# Editing an antibody Fv against a YHS domain-containing protein

The target was a YHS domain-containing protein from Pseudomonadota.

Target: MTGHFSLMTIILLFTSSALATEPLVYTGLRSNTALGGYDSVSYFESGQPAKGSAGHATEYNGATWRFANPENLARFKNDPQRYAPSYGGYCAWAVSQGYLAKGDPQHWAIRNERLYLNVNKSVHDQWLADPEGFILKANANWPRVLE

Starting Fv: VH: EVQLVQSGAEVKKPGASVKVSCKASGYTFTSDNIYWVRQAPGQGLEWIGEIIPLFDKPNFNEKFKSRATLTVDTSTSTAYLELSSLRSEDTAVYYCARNALLRYWGQGTLVTVSS VL: DIQMTQSPSSLSASVGDRVTITCKASQNIKKLLAWFQQKPGKAPKGLIYSASKLHSGVPSRFSGSGSGTDFTLTISSLQPEDFATYYCQQYLPPPYTFGQGTKVEIK

Predicted starting complex, target first:
Amino acid sequence: MTGHFSLMTIILLFTSSALATEPLVYTGLRSNTALGGYDSVSYFESGQPAKGSAGHATEYNGATWRFANPENLARFKNDPQRYAPSYGGYCAWAVSQGYLAKGDPQHWAIRNERLYLNVNKSVHDQWLADPEGFILKANANWPRVLE
Amino acid sequence: EVQLVQSGAEVKKPGASVKVSCKASGYTFTSDNIYWVRQAPGQGLEWIGEIIPLFDKPNFNEKFKSRATLTVDTSTSTAYLELSSLRSEDTAVYYCARNALLRYWGQGTLVTVSS
Amino acid sequence: DIQMTQSPSSLSASVGDRVTITCKASQNIKKLLAWFQQKPGKAPKGLIYSASKLHSGVPSRFSGSGSGTDFTLTISSLQPEDFATYYCQQYLPPPYTFGQGTKVEIK
């Protein structure tokens, strides 16, 4: 006695979006390391960029964050929203204009207790002409600019 | 000192195209974007779009997007607006301005569209 | 698009008068509002950005205030060179839109 179970074939139509979403954190094309491996806490605690190490690292928002020492690693882990750069570490001026560009760890500012990066010196100097205005524009574009 | 110097007045027929130039000096051309604004006779100001020379990336007022082209030549520090399929209502003074707080404006270029 | 509505469309004033021009945005634009002065046959001249910050070289008799949707340009003591048309512009989201202008005329 042969029992046959009729399997109802469910045709699943997958519609793929042609839209790509950019990463929430800028890491470059061939890296998962945020901020070029620089310590984001060092901007606040010592007032300058410092290179982080793989020995003092954590995961946050899909990226690897590195720190110069275990104390800064602990600070970041306790309050990552405070210490992570605004706009995922993308160029703040570019986000204010509705575009994405890399943020350079060497072109930075702290305003209202937040870290901002720009792509190069010329763009950074332009951003410094009215940081509060550019921040307001960037906030209106973020995170939609990633889409 | 910052200067934006535009090309001279143009007279065009309906359906033609016009290309207005804006030569910048006195600052790093790639450090800021260029605004384009027009003003019809006796009317107010209308934003056409902007271009970021560093990325060669335009952003348009949707009203003009199908007919406007914004380009830059960084070797000459010059921005260009091209407007195609001209109509009589495109008669206006066309201005370029440096987007940085809109402090610096070109002298304007009158484009007249008449049959 | 964000509509910018200026009031009044025109006004007549005497030298020394205090002049107030208002600008209303159809949506919240934070402080991203600029004011411009334009004289006949000339390009616009930027006066104020970020609602209240004066460009360098702009006389201190000009002031701006407001945030959100309601903004004001004030000329505390009108001078002969201030007879012009004034425009506001929002620059928070594109398209960046201008008010229709306010013509300030000599009385």

All structures and binding outcomes here were predicted from computer models, not measured.

## 1. H:Ser31Tyr/H:Asn59Tyr

So here's the deal with H:Ser31Tyr/H:Asn59Tyr: it was predicted to bind far worse than the starting design, which remained the current lead. (H: and L: mark the heavy and light chains, each numbered sequentially; target residues have no prefix.) H:Ser31 had rested against Ser122, and H:Asn59 had grazed Tyr99. The candidate could not be placed reliably, so crowding by either new ring is only a guess.

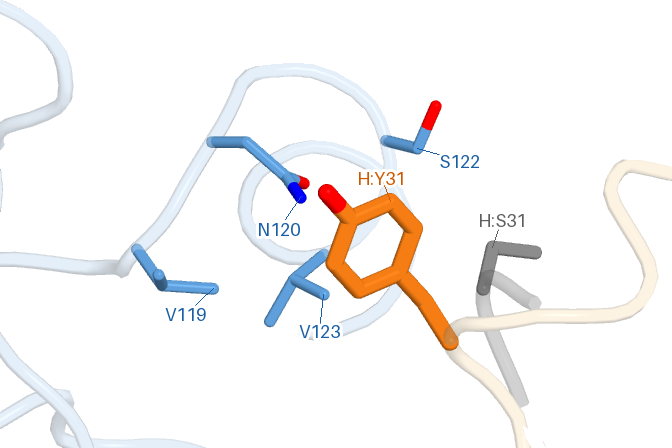
H:Ser31Tyr laid onto the earlier pose near Asn120 and Ser122, with the old side chain gray, the new one orange and target residues blue. Here and below, any dashes link polar atoms that lie close in one sampled model; the text goes by what most predictions agree on, which may be fewer bonds.

## 2. H:Asp32Tyr/H:Lys57Arg

The affinity of H:Asp32Tyr/H:Lys57Arg was estimated to be higher than the current lead's, and both edits were kept. H:Tyr32 still lay against Gln126, perhaps offering more surface than aspartate, while H:Arg57 preserved the packing and backbone hydrogen bond with Tyr99.

H:Ser31 gained hydrogen bonds to Ser122 and Gln126, and L:Leu92 gained a backbone hydrogen bond to Lys137. The H:Pro58 bond to Tyr99 and the L:Lys53 salt bridge to Glu132 disappeared. Neither edit can be credited alone.

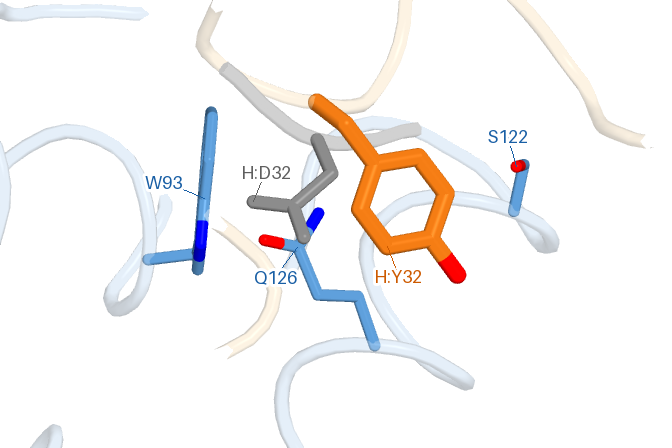
H:Asp32Tyr with Trp93, Ser122 and Gln126.

## 3. H:Asn33Leu/H:Ala100Asp

Against the current lead, H:Asn33Leu/H:Ala100Asp won on predicted binding and was carried forward. H:Leu33 traded asparagine's hydrogen bond to Gln97 for packing against Trp93 and Gln97. H:Ala100 had brushed Gln126, whereas H:Asp100 found no consistent partner. Nearby, H:Asn59 gained a hydrogen bond to Tyr99 and H:Ser31 lost its bond to Ser122. A hydrophobic side chain beside tryptophan is a plausible explanation, but the edits were not separated.

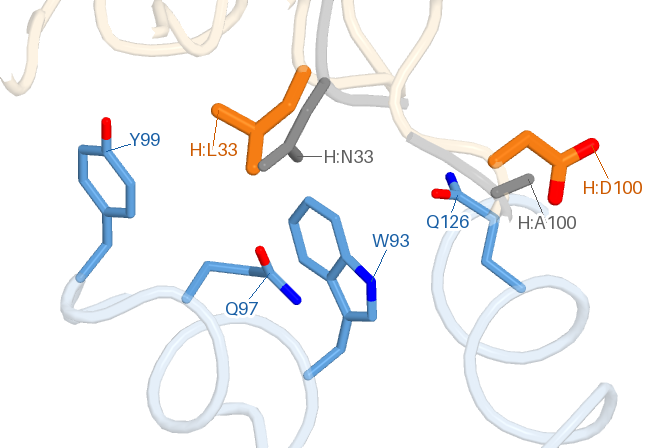
H:Asn33Leu/H:Ala100Asp with Trp93, Gln97, Tyr99 and Gln126.

## 4. H:Leu101Phe/L:Tyr96Glu

The story with H:Leu101Phe/L:Tyr96Glu was weaker predicted binding, so it was dropped. H:Leu101 had only skimmed Ala129 and Phe134, while phenylalanine packed against Asp130 and Phe134. L:Glu96 replaced tyrosine's hydrogen bond to Lys137 with a salt bridge. Both look attractive on paper, and the contacts don't explain the loss. Possibly, stripping water from the glutamate cost more than the bridge repaid.

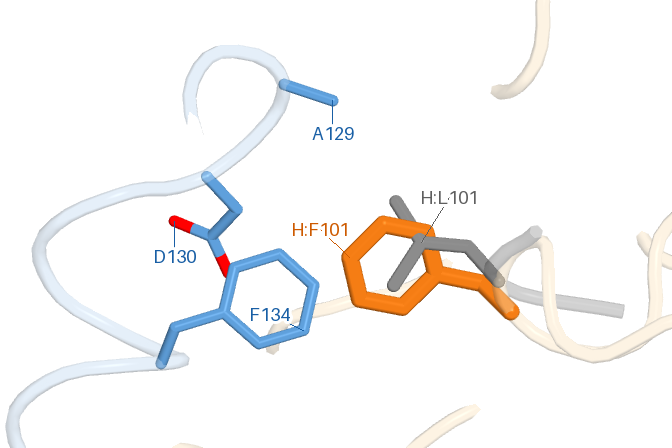
H:Leu101Phe with Ala129, Asp130 and Phe134.

## 5. H:Leu33Met

Estimated affinity for H:Leu33Met was above that of the current lead, which it replaced. Leucine had contacted Trp93 and Gln97; methionine contacted Gln97 and Tyr99, and H:Asn59 lost its hydrogen bond to Tyr99. The longer, more flexible hydrophobic side chain may have settled more comfortably on this patch.

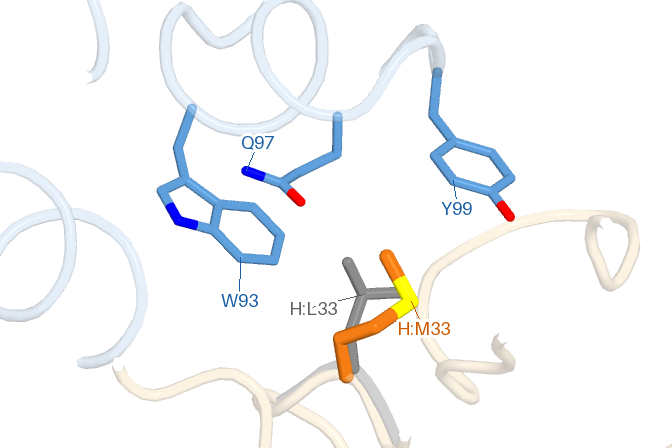
H:Leu33Met with Trp93, Gln97 and Tyr99.

## 6. H:Ser31Asp

Against the current lead, H:Ser31Asp roughly tied on predicted binding and was not adopted. Aspartate kept the backbone hydrogen bond to Gln126, added a hydrogen bond to Asn120 and leaned on Ser122. New polar contacts often just replace bonds to water, which could explain the tie.

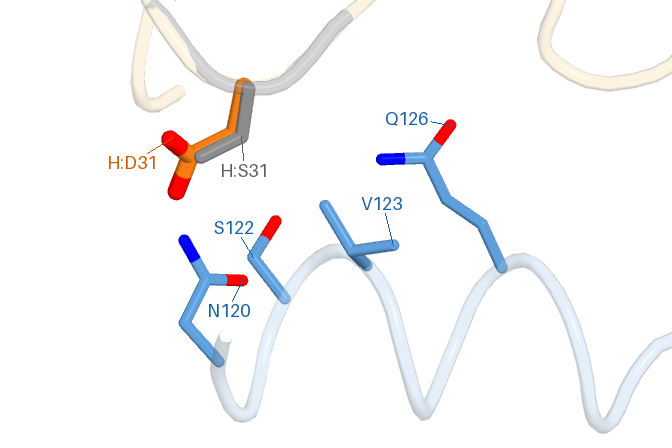
H:Ser31Asp with Asn120, Ser122 and Gln126.

## 7. L:Tyr96Trp

Here's how L:Tyr96Trp went: it was predicted to bind far worse and was discarded. Tyrosine had hydrogen-bonded to Lys137, but tryptophan hardly reached that residue. L:Leu92 also lost its backbone bond to Lys137, although L:Leu32 gained contact with Leu136. Tryptophan is bulkier and has no hydroxyl to accept a hydrogen bond, so it probably disrupted the arrangement around the lysine.

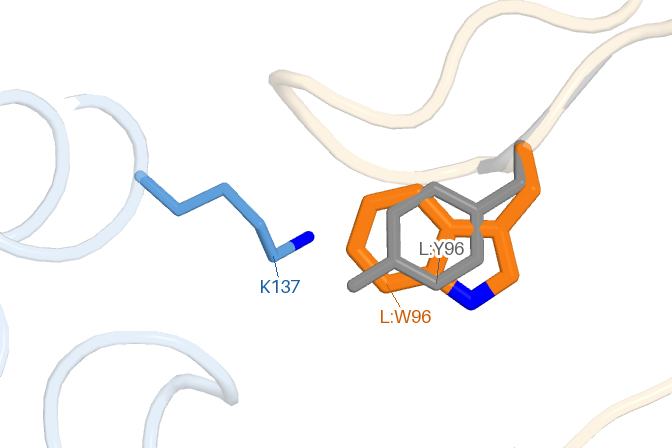
L:Tyr96Trp with Lys137.

## 8. L:Tyr91Ser/L:Tyr96Trp

The affinity of L:Tyr91Ser/L:Tyr96Trp was estimated to be far below the current lead's, and neither edit was kept. Both tyrosines had bonded to Lys137, L:Tyr91 through a backbone hydrogen bond. Modelling gave no trustworthy complex from which to read new contacts. Shrinking a neighbor evidently did not rescue the tryptophan.

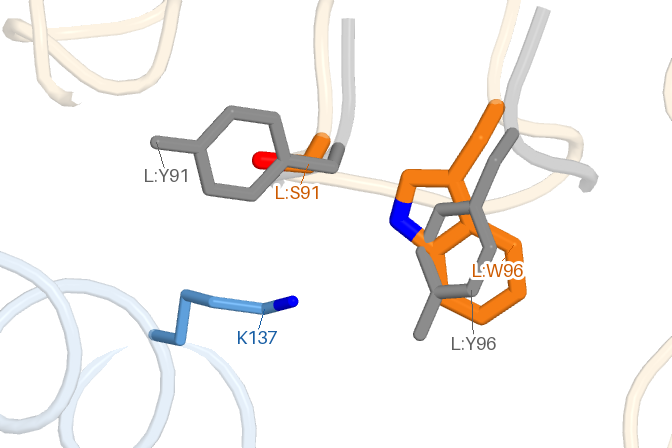
L:Tyr91Ser/L:Tyr96Trp with Lys137.

## 9. H:Met33Leu/L:Tyr96Trp

Against the current lead, H:Met33Leu/L:Tyr96Trp lost heavily on predicted binding and was set aside. H:Leu33 covered Gln97 and Tyr99, as methionine had. Lys137 again lost its hydrogen bonds from both L:Tyr96 and L:Leu92. Since L:Tyr96Trp had done the same alone, it was the likely culprit.

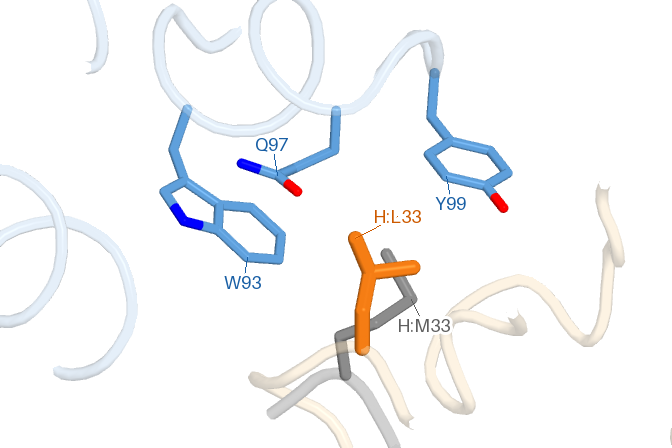
H:Met33Leu with Trp93, Gln97 and Tyr99.

## 10. H:Arg103Ala

The deal with H:Arg103Ala was about the same predicted binding, so the current lead stayed. Neither arginine nor alanine touched the target consistently, suggesting that this CDR-H3 side chain contributed little to the interface.

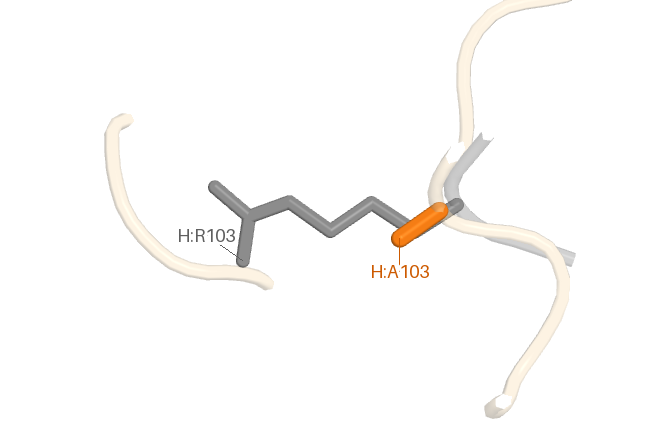
H:Arg103Ala, with no target residue close enough to draw.

## 11. H:Arg57Trp

Estimated affinity for H:Arg57Trp fell far short of the current lead's, and arginine was retained. H:Arg57, in CDR-H2, had made a backbone hydrogen bond to Tyr99. The candidate had no dependable binding geometry, leaving the cause uncertain. A rigid, bulky ring may not fit where flexible lysine and arginine both did.

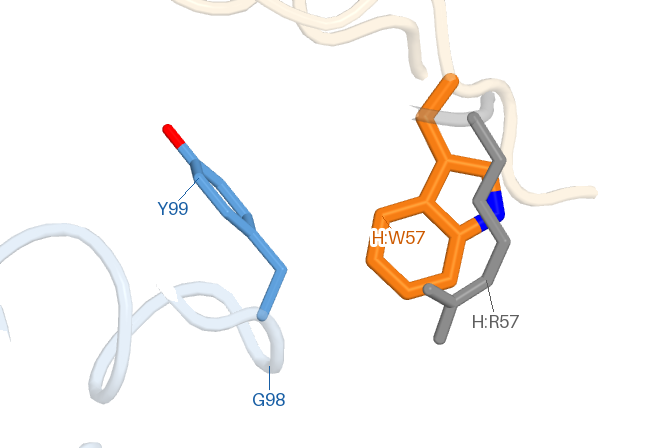
H:Arg57Trp with Gly98 and Tyr99.

## 12. H:Ser31Asp/H:Met33Leu/H:Pro58Thr

Against the current lead, H:Ser31Asp/H:Met33Leu/H:Pro58Thr came out ahead on predicted binding, and all three edits were kept. H:Asp31 added hydrogen bonds to Asn120 and Ser122 while holding the backbone bond to Gln126. H:Leu33 reached Trp93 as well as Gln97 and Tyr99. H:Thr58, like proline, only grazed Tyr99.

Elsewhere, H:Glu50 gained a hydrogen bond to Tyr99 and H:Phe55 reached Val119, while H:Arg57 lost its backbone bond to Tyr99. Aspartate alone had tied, and leucine had trailed methionine. Replacing proline may therefore have let CDR-H2 settle differently, or the edits may have cooperated; H:Pro58Thr was never tested alone.

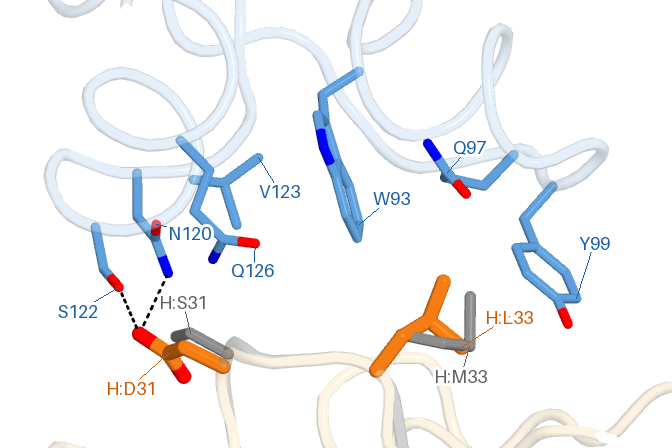
H:Ser31Asp/H:Met33Leu with Trp93, Gln97, Tyr99, Asn120, Ser122 and Gln126.

## 13. L:Ser50Arg

Here's where L:Ser50Arg landed: it was predicted to bind about as well as the current lead and was not kept. Serine's hydrogen bond to Asp130 gave way to salt bridges with Asp130 and Glu132. However, L:Lys53 lost its bridge to Asp130, and L:Lys31 its bridge to Glu132. Arginine seemingly just took over partners that were already engaged.

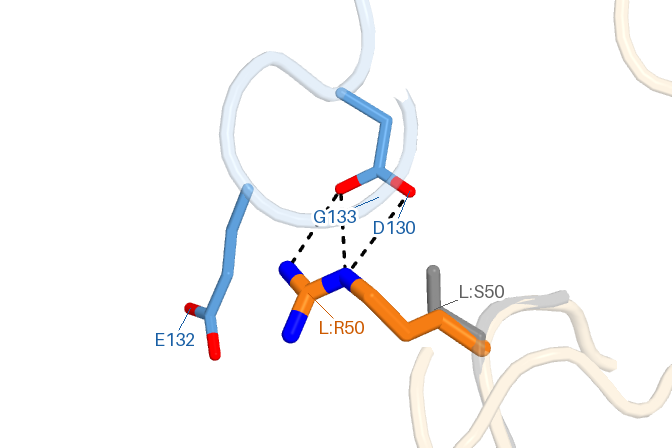
L:Ser50Arg with Asp130, Glu132 and Gly133.

## 14. H:Leu101Phe/L:Tyr91Leu

The affinity of H:Leu101Phe/L:Tyr91Leu was estimated to be far lower than the current lead's, so it was rejected. H:Phe101 packed against Ala129, Asp130 and Phe134, where leucine had made only glancing contact, and L:Leu91 preserved the backbone bond to Lys137.

Despite some added contacts elsewhere, the L:Leu92 bond to Lys137 became simple packing, and H:Phe55 lost Trp93 and Val119. Those indirect losses may explain the drop, though neither edit was isolated.

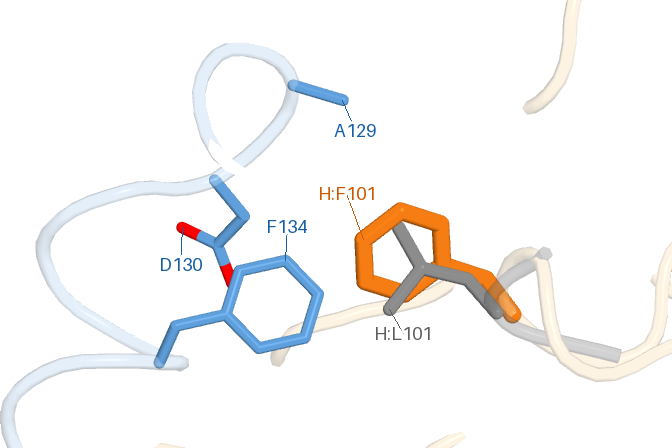
H:Leu101Phe with Ala129, Asp130 and Phe134.

## 15. H:Asp31Glu/H:Leu33Gly

Against the current lead, H:Asp31Glu/H:Leu33Gly lost on predicted binding and was dropped. The longer glutamate kept the bonds to Ser122 and Gln126 but missed Asn120. Glycine gave up leucine's packing against Trp93, Gln97 and Tyr99. H:Ile52 picked up the latter two, while H:Glu50 lost its bond to Tyr99. Removing the hydrophobic side chain probably hurt, but either edit could have contributed.

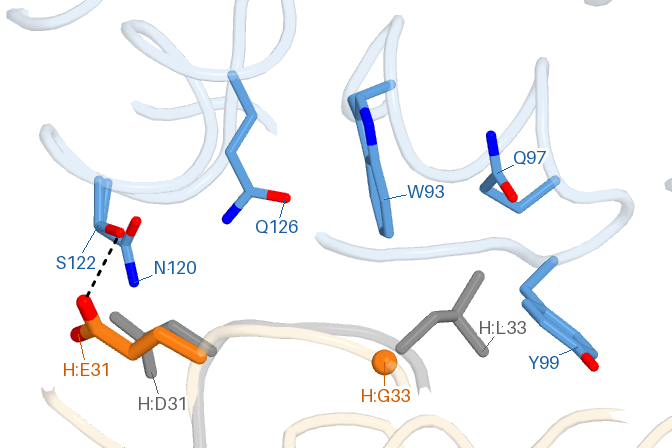
H:Asp31Glu/H:Leu33Gly with Trp93, Gln97, Tyr99, Asn120, Ser122 and Gln126.

## What this target wants

The best design was candidate 12, predicted to bind far better than the start. It carried H:Ser31Asp/H:Asp32Tyr/H:Asn33Leu/H:Lys57Arg/H:Pro58Thr/H:Ala100Asp and an unchanged light chain.

Final Fv: VH: EVQLVQSGAEVKKPGASVKVSCKASGYTFTDYLIYWVRQAPGQGLEWIGEIIPLFDRTNFNEKFKSRATLTVDTSTSTAYLELSSLRSEDTAVYYCARNDLLRYWGQGTLVTVSS VL: DIQMTQSPSSLSASVGDRVTITCKASQNIKKLLAWFQQKPGKAPKGLIYSASKLHSGVPSRFSGSGSGTDFTLTISSLQPEDFATYYCQQYLPPPYTFGQGTKVEIK

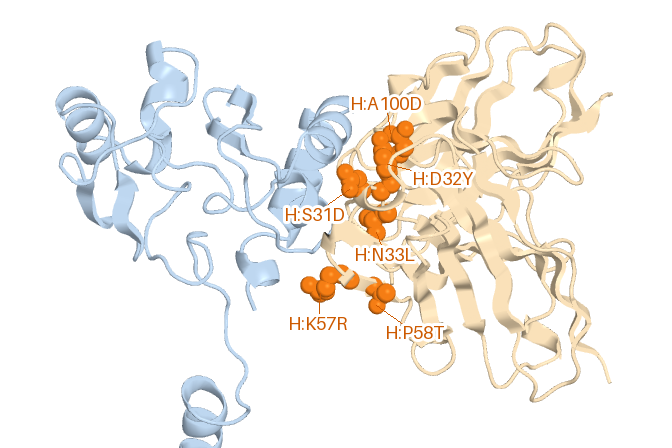
The final complex, with the target pale blue, the binder pale orange and side chains that differ from the start as orange spheres.

The predictions favor hydrophobic cover over Trp93, Gln97 and Tyr99, with leucine or methionine at H:33 supported by the unedited H:Ile52 and H:Phe55. Around that patch, they favor H:Tyr32 against Gln126, a flexible side chain such as H:Arg57 beside Tyr99, and a short polar residue at H:31 facing Asn120 and Ser122. Several of these arrived in combinations, so their individual worth remains uncertain.

On the light chain, the predictions favor keeping Lys137 hydrogen-bonded to L:Tyr96, along with its backbone bonds to L:Tyr91 and L:Leu92. L:Lys53 and L:Lys31 already paired with Asp130 and Glu132, and another positive charge there brought no clear gain.

The clearest thing to avoid is tryptophan at L:96 or H:57. Tyrosine at H:31 or H:59, glutamate at H:31 or L:96, glycine at H:33, phenylalanine at H:101 and replacements for L:Tyr91 are also suspect, though they were tested only in pairs. Overall, the predictions favor filling the aromatic patch while leaving the bonds around Lys137 intact.